Substitutions in a Minibinder Against a Predicted Amidohydrolase

The target was a predicted amidohydrolase from Gammaproteobacteria.

Target sequence: MNNEKITFSLVQYPSVKGDIQKNLINHLENIKLSADYGADVVIFPELSLTGYELEIASQLAIDDTSSIISELSQAAIDNHVVIVSGAPLISGSDKPYIGAFISYPSGKTDFYRKQYLHAGEDNFVSAGSENYCFEIKGKKLFLGICADFTCSQHWLDANSAQADIYLSSVLISQNGFEHDSKILKQKAIEHNLNIVMTNYIGETGGWFSNGNSRVWDSNGNVCISANDADPCLVLCTISNDNISGRIINITKNFTR

Starting binder sequence: PEIVRFSASQRRQLKAHDDEIAAEIEGAGAEVVNIEVNVEDGEDEDGRPVLVLIFDATYIPNSDPEGRRRRRRFIRSIPANDN

All structures and binding effects described here came from computation rather than measurement.

The first design made the substitution R11Q in the binder's first helix, where Arg11 lay against target Lys32 and Leu33 and formed a salt bridge with target Asp36. With R11Q in place, the binder was predicted to fall far short of the starting sequence, which remained the baseline. No reliable bound arrangement emerged, plausibly because the shorter, neutral glutamine could not preserve the charge pair.

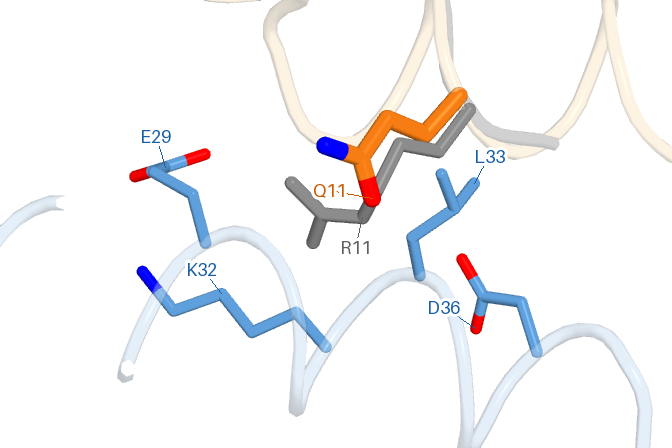
R11Q laid onto the earlier pose, with the old side chain gray, the new one orange, and target Glu29, Lys32, Leu33 and Asp36 blue. Throughout, dashed lines are the polar contacts of just the one model drawn; the description keeps to bonds found in a majority of the models.

V39E altered the binder's first strand, where Val39 touched target Lys252 and made backbone hydrogen bonds with target Thr251 and Asn253. The result was likely a much poorer binder than the baseline. Its position on the target was uncertain. Glutamate favors strands less than valine does and may have unsettled the backbone pairing.

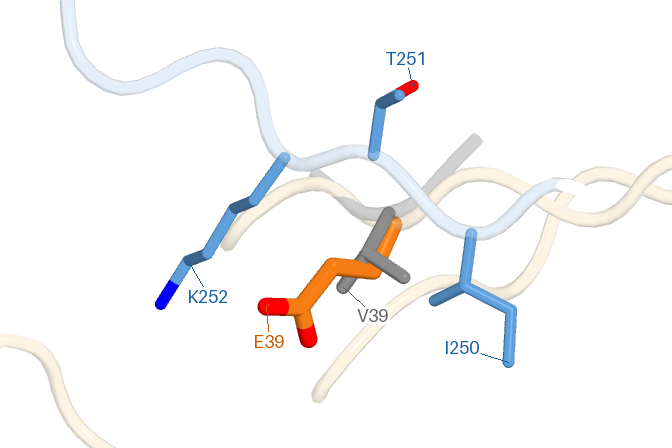
V39E laid onto the earlier pose, beside target Ile250, Thr251 and Lys252.

P1M replaced the binder's N-terminal proline, which had no lasting contact with the target. Under P1M, predicted affinity rose sharply, and this design became the baseline. Met1 rested against target Pro231 and Thr251, binder Val4 gained a backbone hydrogen bond to target Ile250, and binder Phe6 shifted from target Ile250 to Leu33. Binder Arg5 no longer sat near the like-charged target Lys22, although binder Val39 lost its bond to target Thr251. The flexible, nonpolar methionine probably anchored the whole N-terminal loop.

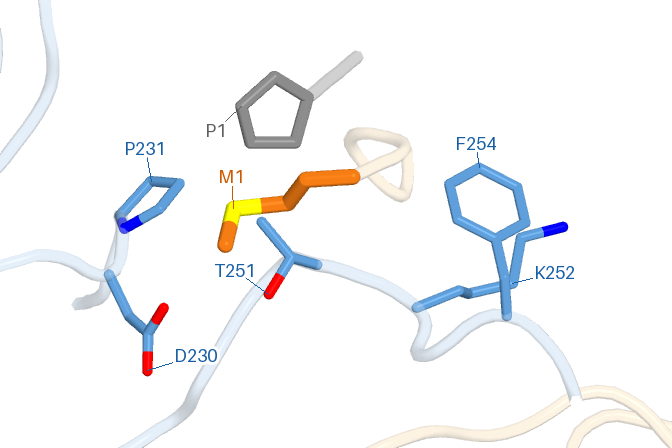
P1M with target Pro231, Thr251 and Lys252.

R11Q was next made in the Met1 background, where binder Arg11 still touched target Lys32 and Leu33 and paired with target Asp36. This form was modelled as performing far worse than the baseline. Again no dependable complex appeared, suggesting that the anchored loop could not compensate for the arginine.

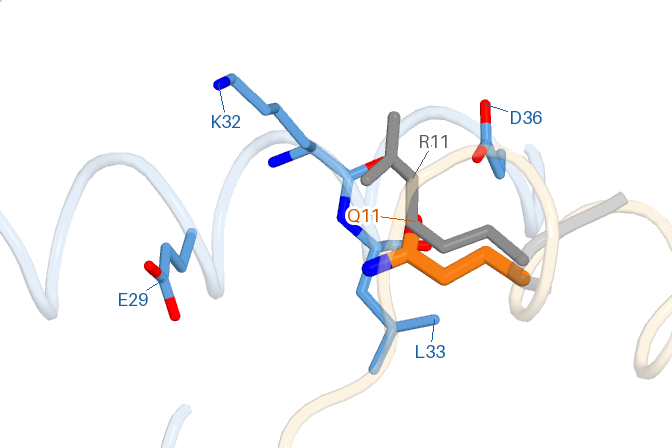
R11Q overlaid on the Met1 design's pose, near target Lys32, Leu33 and Asp36.

I3V/V39I/D41E changed binder Ile3, which touched target Tyr13, along with Val39 and Asp41, which both touched target Lys252, the aspartate also forming a salt bridge. The combination seemed to enhance predicted affinity, and all three substitutions joined the baseline. Val3 stayed on target Tyr13, while Ile39 and Glu41 made backbone hydrogen bonds with target Asn253. Glu41 also kept the salt bridge and reached target Phe254 and Thr255. Extended strand pairing may explain the gain, but no substitution could be credited alone.

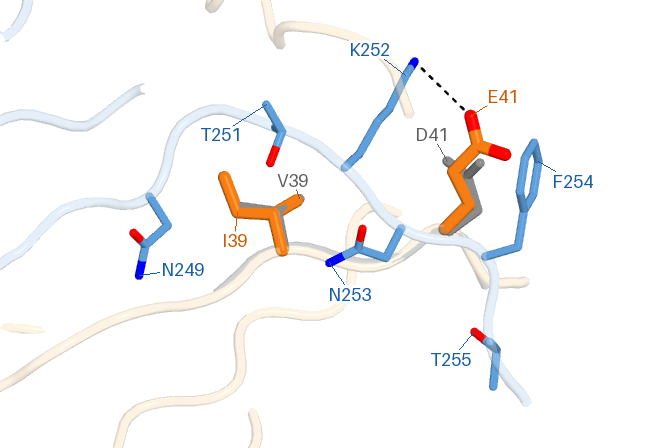
V39I and D41E along target Lys252, Asn253, Phe254 and Thr255.

E40L replaced a binder strand glutamate that leaned on target Asn253. With E40L in place, the binder was expected to underperform the baseline by a wide margin. Leu40 kept that contact, but the N-terminal loop shifted. Although it found target Pro14 and Asn26, its anchoring contacts disappeared: Met1 left target Thr251, and binder Glu2 and Val4 lost their backbone hydrogen bonds to target Lys252 and Ile250, respectively. The local contacts did not explain this indirect effect.

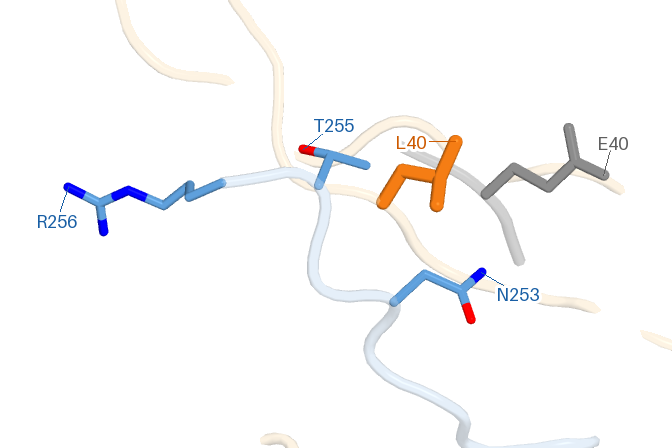
E40L with target Asn253, Thr255 and Arg256.

F6Y added a hydroxyl to binder Phe6, a loop residue resting on target Leu33. This was likely a far weaker binder than the baseline. Tyr6 touched target Leu33 and Ile250, yet the same loop anchors were lost. Fitting a polar group beside these nonpolar residues may have displaced the loop.

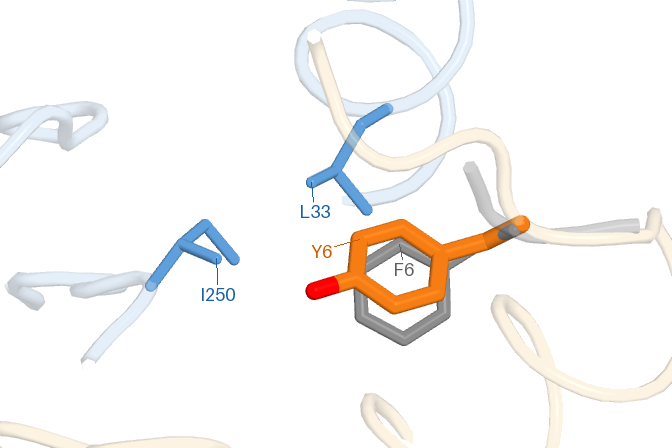
F6Y with target Leu33 and Ile250.

E2R/V3A/R5G changed the binder's loop, where Glu2 bonded to the backbone of target Lys252, Val3 touched target Tyr13, and Arg5 hydrogen-bonded to target Asn26. Under these substitutions, computed affinity dropped steeply from the baseline. Arg2 and Gly5 only grazed target Tyr13 and Glu29, respectively, Ala3 moved to target Asn26, and the loop anchors gave way. Charge reversal, reduced packing and glycine's flexibility could each have contributed.

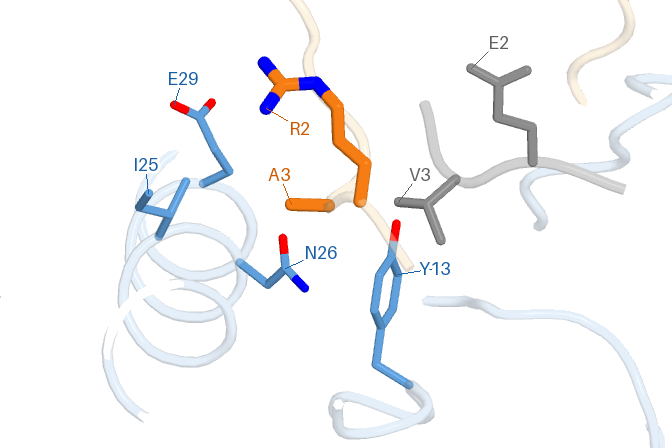
V3A and E2R, with the old binder laid onto the new pose, near target Tyr13, Ile25, Asn26 and Glu29.

E40T put threonine in place of binder Glu40, which lay against target Asn253. The E40T form performed far worse than the baseline in the prediction. Thr40 hydrogen-bonded to the backbone of target Asn253, but the loop anchors were again lost. Threonine usually suits strands, so the loss of length or charge, shared with leucine, may have mattered more.

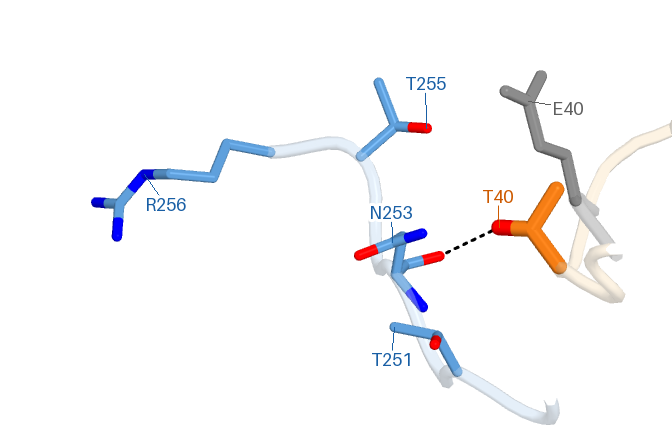
E40T with target Thr251, Asn253, Thr255 and Arg256.

R11M exchanged binder Arg11, with its packing on target Lys32 and Leu33 and its salt bridge to target Asp36, for a long nonpolar residue. The substitution seemed to diminish modelled affinity greatly relative to the baseline, and the binder could not be placed with confidence. Since neither methionine nor glutamine served here, the positive charge was probably important.

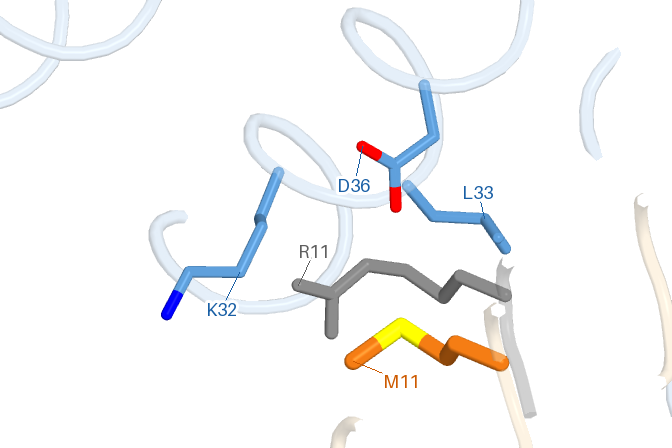
R11M with target Lys32, Leu33 and Asp36.

E40K reversed the charge of binder Glu40, beside target Asn253. With E40K in place, the binder was predicted to roughly match the baseline, which kept Glu40. Lys40 hydrogen-bonded to the backbone of target Thr255, and the loop's backbone bonds survived, although binder Val4 lost its packing against target Ile250. The position apparently accepted a long, charged side chain of either sign.

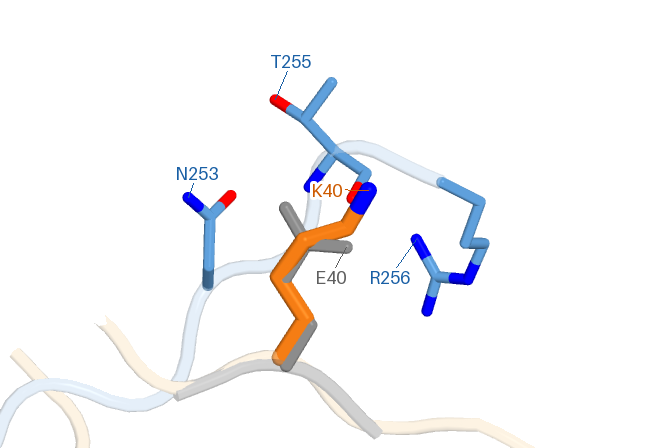
E40K with target Asn253, Thr255 and Arg256.

R5D reversed the charge of binder Arg5, the hydrogen-bond partner of target Asn26. The predicted result was a much poorer binder than the baseline. Asp5 sat close to target Glu29, and the loop slipped from its anchors. Repulsion between the carboxylates was a likely cause.

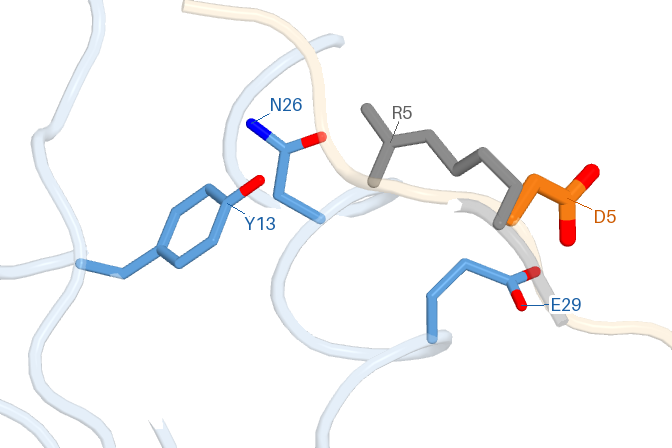
R5D with target Tyr13, Asn26 and Glu29.

N34L replaced a binder strand asparagine that hydrogen-bonded to the backbone of target Arg246. Under N34L, predicted affinity went up, and the design became the baseline. Leu34 lay across target Gly245, Arg246 and Ile247, while binder Lys15 gained contact with target Asp36. Nonpolar packing here probably outweighed a hydrogen bond for which water could compete.

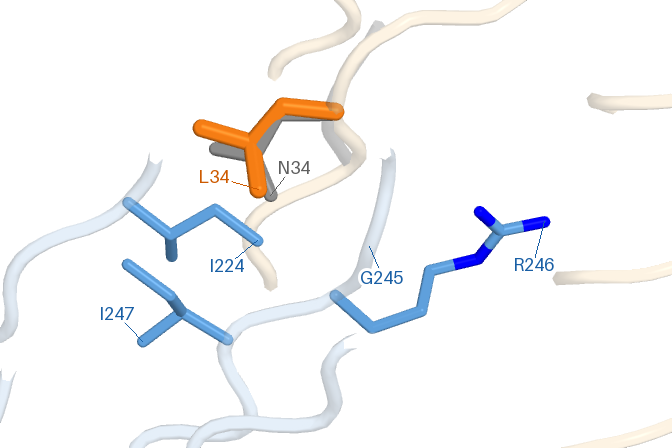
N34L with target Ile224, Gly245, Arg246 and Ile247.

E31Y changed binder Glu31, a strand residue hydrogen-bonded to target Asn242. The E31Y form was computed to perform on a par with the baseline and was not carried forward. Tyr31 rested against the same asparagine, and binder Glu2 gained packing with target Lys252. One modest interaction had apparently been traded for another.

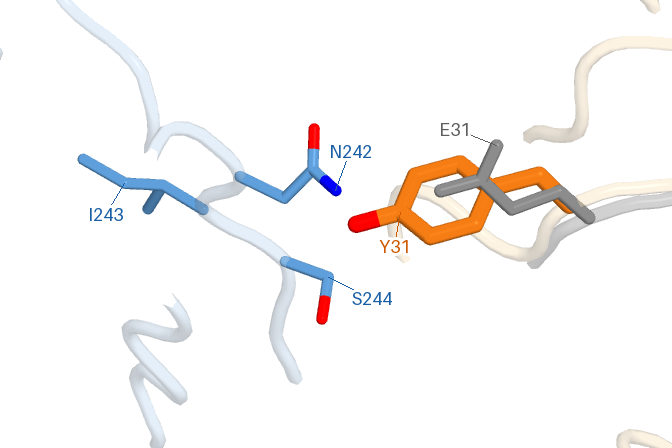
E31Y with target Asn242, Ile243 and Ser244.

R5M/F6I/E41D altered binder Arg5, bonded to target Asn26; Phe6, resting on target Leu33; and Glu41, engaged with target Lys252, Asn253 and Phe254. Together they seemed to diminish predicted affinity, and the baseline stood. Met5 touched target Glu29, which also gained a salt bridge with binder Arg11, but Ile6 and Asp41 made no persistent contacts and the loop anchors were lost. The shorter side chains may have lacked reach, though their effects could not be separated.

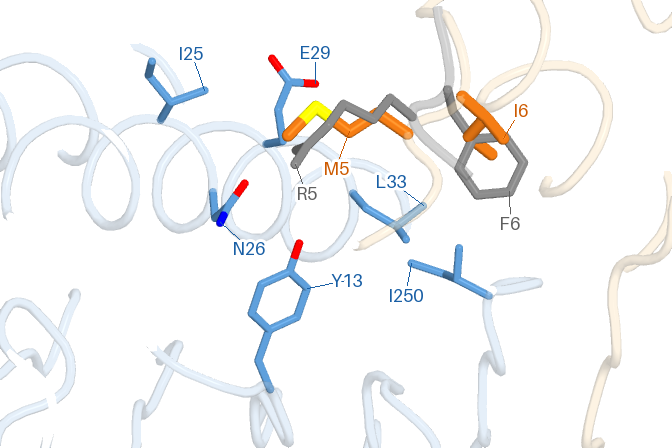
R5M and F6I with target Asn26, Glu29, Leu33 and Ile250.

The best design overall carried P1M/I3V/N34L/V39I/D41E. It had a confidently modelled interface and was predicted to bind far better than the starting sequence.

Final binder sequence: MEVVRFSASQRRQLKAHDDEIAAEIEGAGAEVVLIEVNIEEGEDEDGRPVLVLIFDATYIPNSDPEGRRRRRRFIRSIPANDN

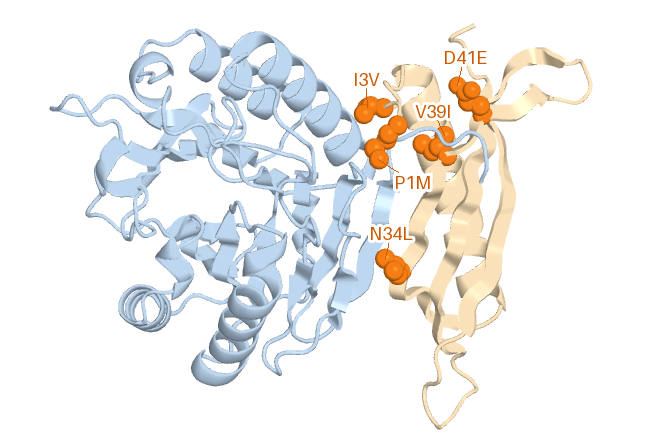
The final complex, with the target pale blue, the binder pale orange, and side chains that differ from the start as orange spheres.

Taken together, the predictions favored a binder strand, residues 33 to 41, paired by its backbone with the target from Gly245 to Asn253. Along it they preferred nonpolar leucine at 34 and a long, charged residue at 40, with Ile39 and Glu41 supported as part of a combination. On the binder's helix they favored Arg11 opposite target Asp36, while the untested Asp18 paired with target Arg246. In the binder's loop they favored methionine at 1, a branched nonpolar residue at 3, arginine at 5 and phenylalanine at 6. They disfavored neutral residues at 11, acidic residues at 5 or 39, tyrosine at 6, and leucine or threonine at 40. New local contacts never made up for releasing the loop from target Ile250, Thr251 and Lys252.